Researcher: How does a binder grip a surface where greasy side chains lie among histidines, cysteines and charges? The target is the ferredoxin subunit of a non-heme iron oxygenase from an Acidobacteriota bacterium.

Target: MPFVPALPLSALPEGERVGIRLGGHEIVLFRVDGRIHAFEDRCPHLGARLSEVGHVRAGTVICVLHCAKFDLETGRVLAIPAEEDLVRFATRVVGGTIEVELGD

Starting 92-residue minibinder: SLRAQLAYLLTALYHYAYKGNDDKFREIAKEAKEFAKRLTEILTNPEEAKKYSPEELEEIKKMRKQLRDSLEDAIYIFPEYKDEIEEILREL

Co-folded model of the target and the binder:
């Protein structure tokens, strides 16, 4: 069963991010252009929490602590210094609630 | 290698900008400026370029673009270092 309630949509304003713990996962959520993007809240480069140091700019997630860059839609690593993809989770909004597919 | 140097410079520039360590940021920015000059020299001087395969030159072009893009992002993220970052960008 994949989708788990995470938080109300109203709790994540446009352009903001939040870190949550959900089903044993540490997850960062970004709200960008009305869409929700979910990733593991740990940058694979050097382990920084993206909820703390992750920025989104021009379709890119940037860990600003050590310049790691990832595609917002897929989590795919875009450039050195990072060499591994972000772990991405599917999301949906049901009845004003953000839900995340954990893949357990 | 050039790839390893790029990874180091980007990691260190962002790290010290994030920490607000002006002296260390300035040190790394000087190194980054020299590295930017080196990439541009390889790509624009035929005598240097001929030392590399076409495949290597394509990777060097990608590294130069990545350095430029990451420095432009850094101006947005760390506007307090705009002047130092622009000095590096002028070499690209």
């Amino acid at each position: 069963m994949p989708f788990v309630p995470a938080l109300p949509l109203s709790a994540l304003p446009e352009g903001e991010r939040v870190g949550i713990r959900l089903g044993g996962h540490e997850i960062v959520l970004f709200r960008v252009d009305g869409r929700i993007h979910a990733f593991e809240d740990r940058c694979p480069h050097l382990g920084a929490r993206l909820s703390e140091v992750g920025h989104v700019r021009a379709g890119t997630v940037i860990c600003v602590l050590h310049c790691a860059k990832f595609d917002l839609e897929t989590g795919r690593v875009l450039a050195i210094p990072a060499e591994e993809d972000l772990v991405r989770f599917a999301t949906r909004v049901v009845g004003g609630t953000i839900e995340v597919e954990l893949g357990d | 290698s050039l790839r390893a140097q790029l990874a180091y410079l980007l990691t260190a520039l962002y790290h010290y900008a994030y920490k607000g360590n002006d002296d260390k940021f300035r040190e790394i920015a000087k190194e980054a400026k020299e590295f930017a000059k080196r990439l541009t020299e390889i790509l624009t001087n035929p005598e240097e370029a001929k030392k590399y395969s076409p495949e290597e030159l394509e990777e060097i072009k990608k590294m130069r673009k990545q350095l430029r893009d990451s420095l432009e992002d850094a101006i947005y993220i760390f506007p307090e270092y705009k002047d130092e970052i622009e000095e590096i960008l002028r070499e690209l």

Modeller: It has to cover the nonpolar parts while leaving polar groups with partners or water. Here, binder helices 1 and 4 face the target's loops and strands. All structures and outcomes are computed, so experiments could disagree.

Researcher: Binder Y18, in helix 1, rests against target V53, V64 and L65. Rate Y18→T: helps, hurts, or neutral?

Modeller: Hurts, in the prediction. No reliable pose emerges, and threonine is probably too short to span that hydrophobic patch.

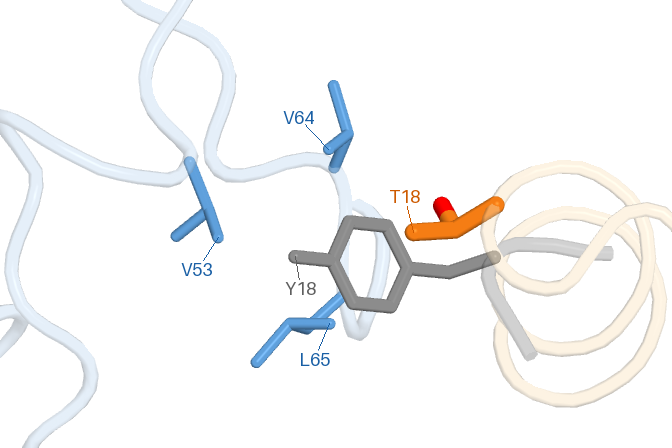
Y18→T beside target V53, V64 and L65, with the old side chain gray, the new one orange and target residues blue. Only one of the repeated predictions is pictured each time, with dashes for its possible hydrogen bonds; some don't hold up in repeat predictions, and the text doesn't count them.

Researcher: Also in helix 1, Y14 touches target V64, H66 and C67, while K19 has no steady partner. Does Y14→W/K19→Y improve recognition?

Modeller: No, predicted recognition is about the same, so the starting design stays. W14 adds target I62 and Y19 reaches target L65. Binder R3 gains a salt bridge to target E83, but binder S70 and I77 lose contacts, perhaps cancelling the gains.

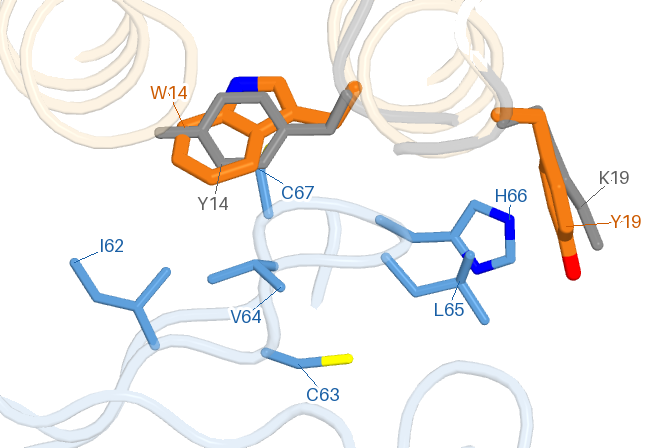
Y14→W/K19→Y near target I62, V64, L65, H66 and C67.

Researcher: Binder R3 lies against target I80, and binder L10 against target C67 and P81. Does R3→K/L10→A improve or worsen binding?

Modeller: Worsens it, as modelled, and the placement is uncertain. Alanine may leave a hollow, though either change could be responsible.

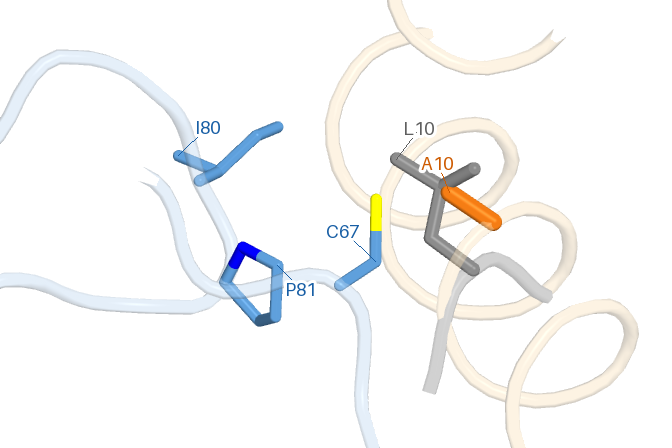
L10→A with target C67, I80 and P81.

Researcher: Binder I77, in helix 4, touches target I62 and V64. How do you rate L10→I/I77→L?

Modeller: It is predicted to hurt, with no dependable pose. Both swaps keep size and greasiness, so branching may matter at one or both positions.

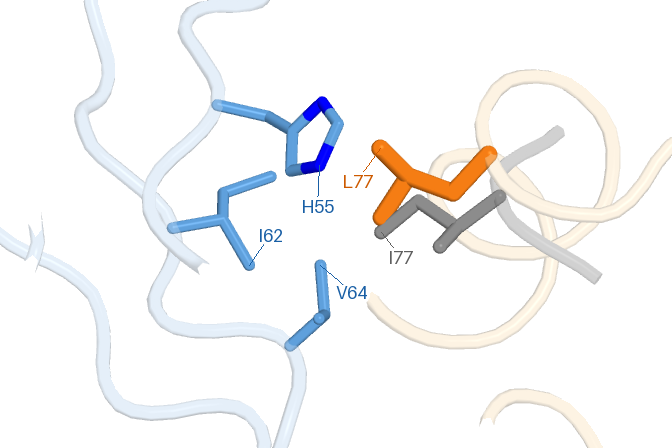
I77→L with target H55, I62 and V64.

Researcher: Binder L6 touches target I80. Binder Q66, in helix 4, touches target A79 and hydrogen-bonds to that isoleucine's backbone. Does L6→M/Q66→E improve recognition?

Modeller: No, predicted recognition worsens, and the docking is unresolved. Glutamate lacks the amide's hydrogen-bond donor, which could matter, but methionine's effect is not separated.

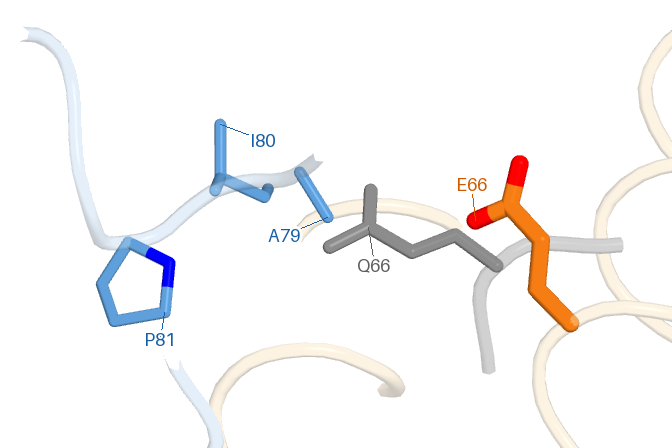
Q66→E with target A79, I80 and P81.

Researcher: Can you tell me whether K19→Y alone, replacing that partnerless lysine, improves or worsens binding?

Modeller: Improves it, in the model, making this the running best. Y19 covers target L65, plausibly burying more nonpolar surface, although binder H15 loses its side-chain contacts with target H66. This suggests W14 offset the benefit earlier.

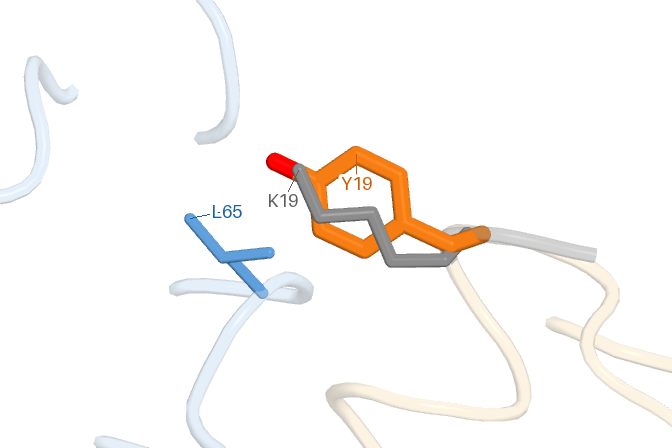
K19→Y beside target L65.

Researcher: Binder T11, in helix 1, meets target H66. Rate T11→I.

Modeller: The prediction is that it hurts. I11 adds target P81 and binder H15 regains its hydrogen bond to target H66, but binder A7 and L10 lose the proline. The larger side chain may displace its neighbours.

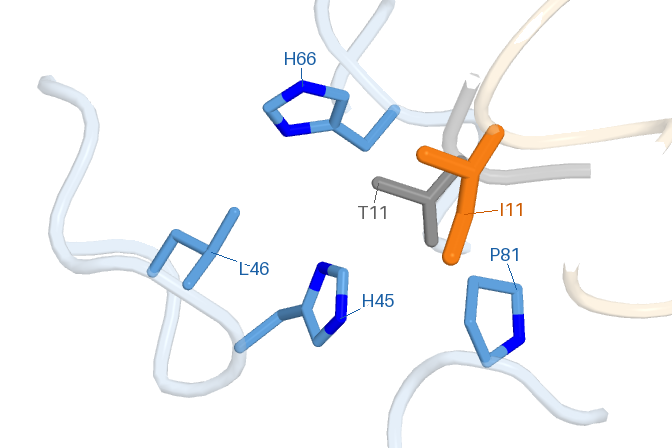
T11→I among target H45, L46, H66 and P81.

Researcher: Binder R3 touches target I80, and S70 in helix 4 hydrogen-bonds to target K69. Does R3→M/S70→E give better recognition?

Modeller: No, it is predicted to be far worse, without a trustworthy pose. Glutamate might seem a match for lysine, but could be too long here, and losing arginine may also cost.

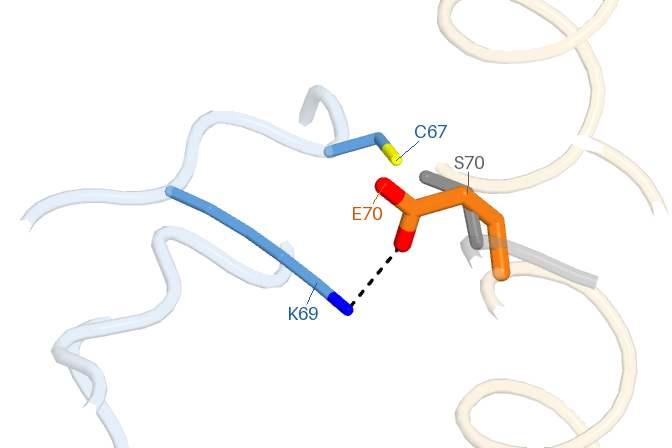
S70→E with target C67 and K69.

Researcher: In helix 4, Y76 leans on target R57, and I77 on target I62 and V64. Does Y76→E/I77→F improve or worsen binding?

Modeller: Predicted binding improves, and both changes join the running best. F77 keeps the old partners and adds target H55 and R57, while E76 still touches that arginine. Broader ring coverage and complementary charge could each contribute, though no salt bridge from E76 appears.

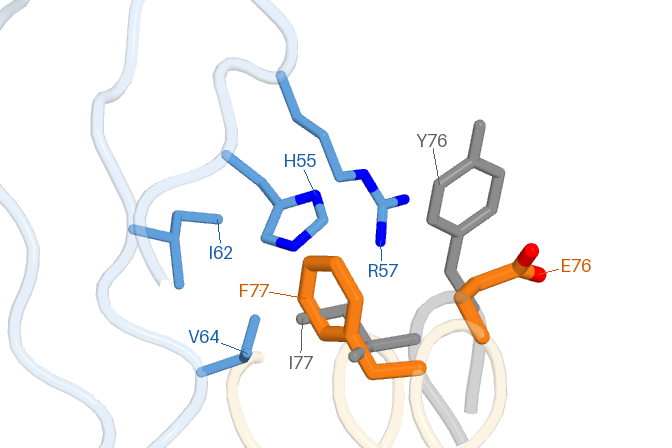
Y76→E/I77→F against target H55, R57, I62 and V64.

Researcher: Binder Y19 covers target L65, and binder Q66 now touches both target A79 and I80. Your rating for Y19→V/Q66→Y?

Modeller: It hurts the prediction badly, and no pose is convincing. Valine may fall short of the leucine, or tyrosine may crowd the target loop.

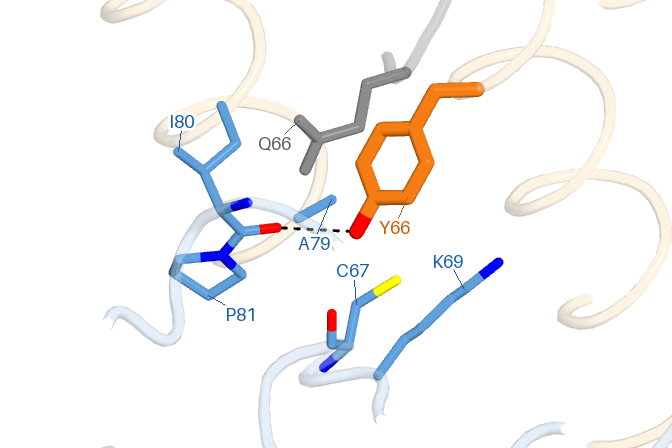
Q66→Y near target K69, A79, I80 and P81.

Researcher: F78, in the binder loop after helix 4, contacts target V64. Does F78→M improve recognition?

Modeller: No, modelled recognition worsens. Methionine only grazes the valine, suggesting that the rigid ring covers it better.

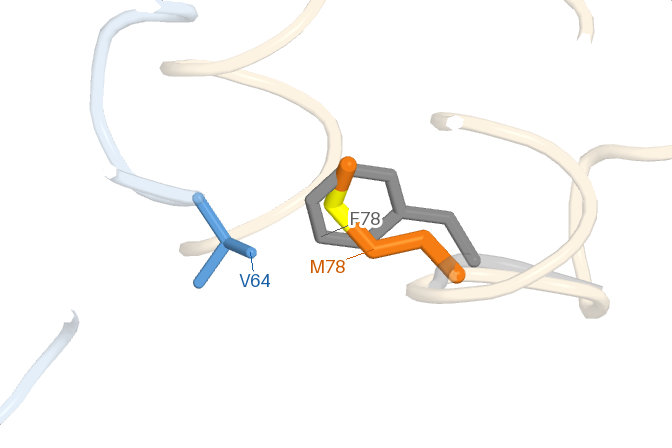
F78→M beside target V64.

Researcher: Back to binder R3, on target I80, and binder L10, on target C67 and P81. Is binding better or worse with R3→K/L10→V?

Modeller: Far worse, by prediction. K3 still touches target I80, but V10 keeps only target C67. Binder H15 recovers its contacts with target H66. Losing the proline is a plausible cause, though lysine may share the blame.

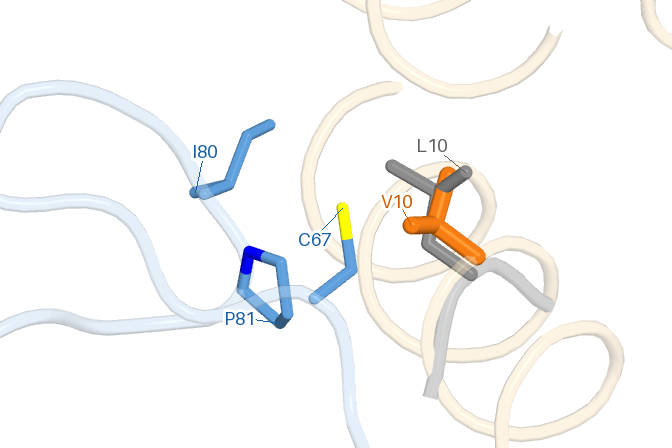
L10→V with target C67, I80 and P81.

Researcher: Binder H15, in helix 1, makes a backbone-to-backbone hydrogen bond with target L65. Rate L10→M/H15→G.

Modeller: It is expected to hurt. G15 keeps that bond, but M10 touches target C67 without P81. Glycine may also loosen the helix.

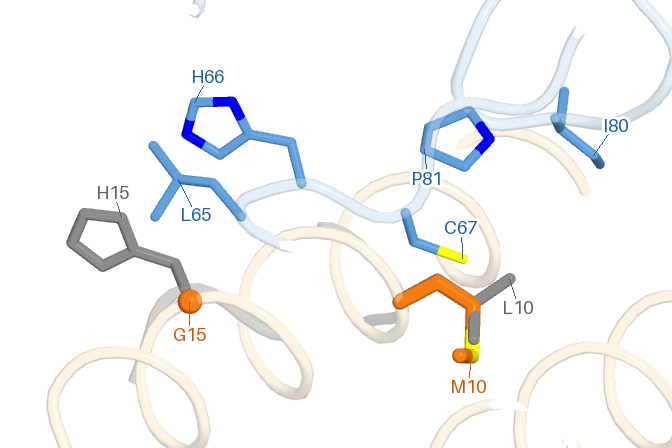
L10→M/H15→G near target L65, H66, C67 and P81.

Researcher: Binder Y14 covers target V64, H66 and C67, and binder Q66 holds target A79 and I80. Does Y14→V/Q66→E improve recognition?

Modeller: No, computed recognition falls sharply, with no settled placement. Losing the ring, the amide or both could explain it.

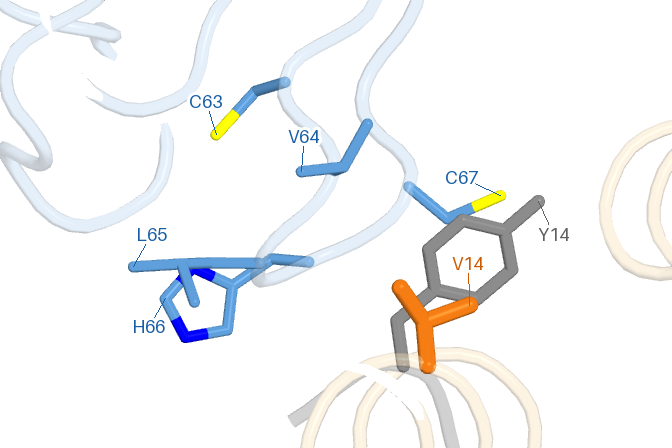
Y14→V with target V64, L65, H66 and C67.

Researcher: Binder Y18 spans target V53, V64 and L65, and binder F77 spans target H55, R57, I62 and V64. Does Y18→V/F77→H improve or worsen binding?

Modeller: Worsens it greatly in the model, leaving the pose in doubt. Valine, like threonine earlier, probably lacks reach, and histidine may be too polar for its patch.

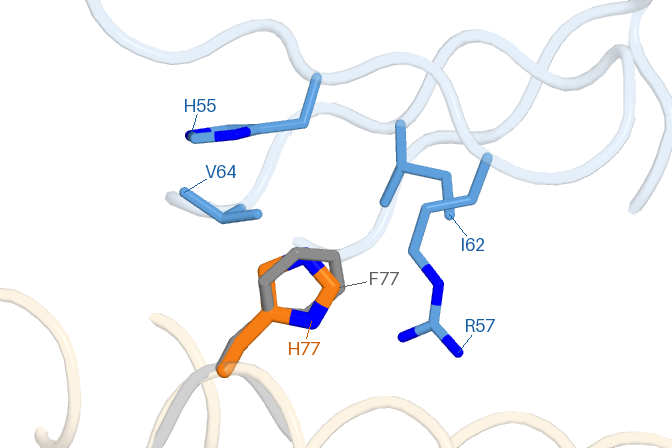
F77→H overlaid on the earlier design's pose, with target H55, R57, I62 and V64.

Researcher: Binder L10 meets target C67 and P81, and binder Y19 meets target L65. How does L10→M/Y19→F rate?

Modeller: It hurts predicted binding. F19 retains the leucine contact, while M10 again misses the proline. That repetition points toward methionine, without clearing the loss of tyrosine's hydroxyl.

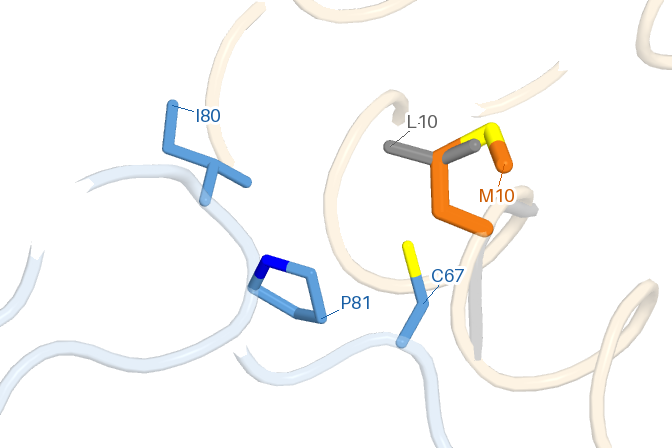
L10→M with target C67, I80 and P81.

Researcher: Binder H15 bonds to target L65 through its backbone. Binder Q66 touches target A79 and I80 and bonds to the latter's backbone. Does H15→M/Q66→N improve recognition?

Modeller: Yes, predicted recognition improves greatly, giving a new running best. Both hydrogen bonds survive, N66 sheds glutamine's packing, and binder R3 gains a salt bridge to target E83. A shorter amide might seat the binder better, but the contacts don't fully explain so large a gain, and neither change is isolated.

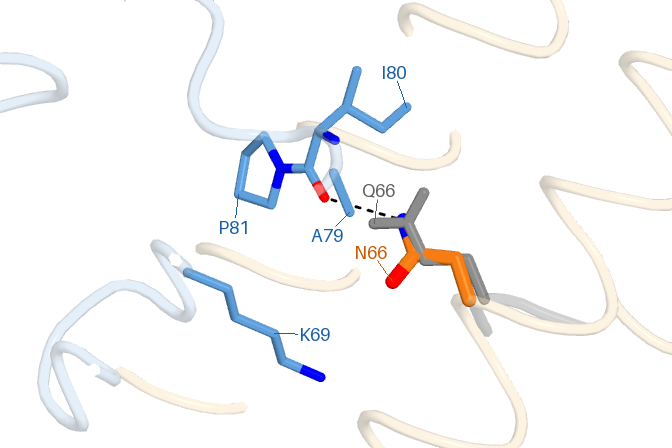
Q66→N with target K69, A79, I80 and P81.

Researcher: Which design is best overall?

Modeller: That one, carrying H15→M/K19→Y/Q66→N/Y76→E/I77→F. It is predicted to bind far better than the start, with a confidently modelled interface.

Final sequence: SLRAQLAYLLTALYMYAYYGNDDKFREIAKEAKEFAKRLTEILTNPEEAKKYSPEELEEIKKMRKNLRDSLEDAIEFFPEYKDEIEEILREL

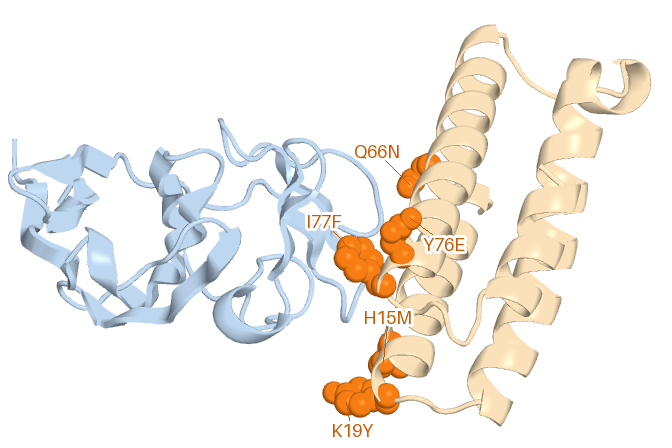
The final complex, with the target pale blue, the binder pale orange and side chains that differ from the start as orange spheres.

Researcher: What does this target want from a binder?

Modeller: The predictions favor aromatic cover around target V64 and L65, from tyrosines at binder 14, 18 and 19 and phenylalanines at 77 and 78. Changes made singly support 18, 19 and 78 most directly. They also favor leucine at binder 10, bridging target C67 and P81, beside a small threonine at 11, with binder R3, L6 and A7 along target I80 and P81.

Around that core, the favored design hydrogen-bonds to the target's backbone through binder N66 and the main chain of M15. Binder S70 bonds to target K69, binder D73 pairs with target R57 and K69, with binder E76 nearby, and binder R3 pairs with target E83.

The predictions discourage shrinking the aromatics or giving up the hold on target P81. Designs with glutamate at binder 66 or 70, or tyrosine at 66, also fare poorly, although each carries a second change that may be responsible.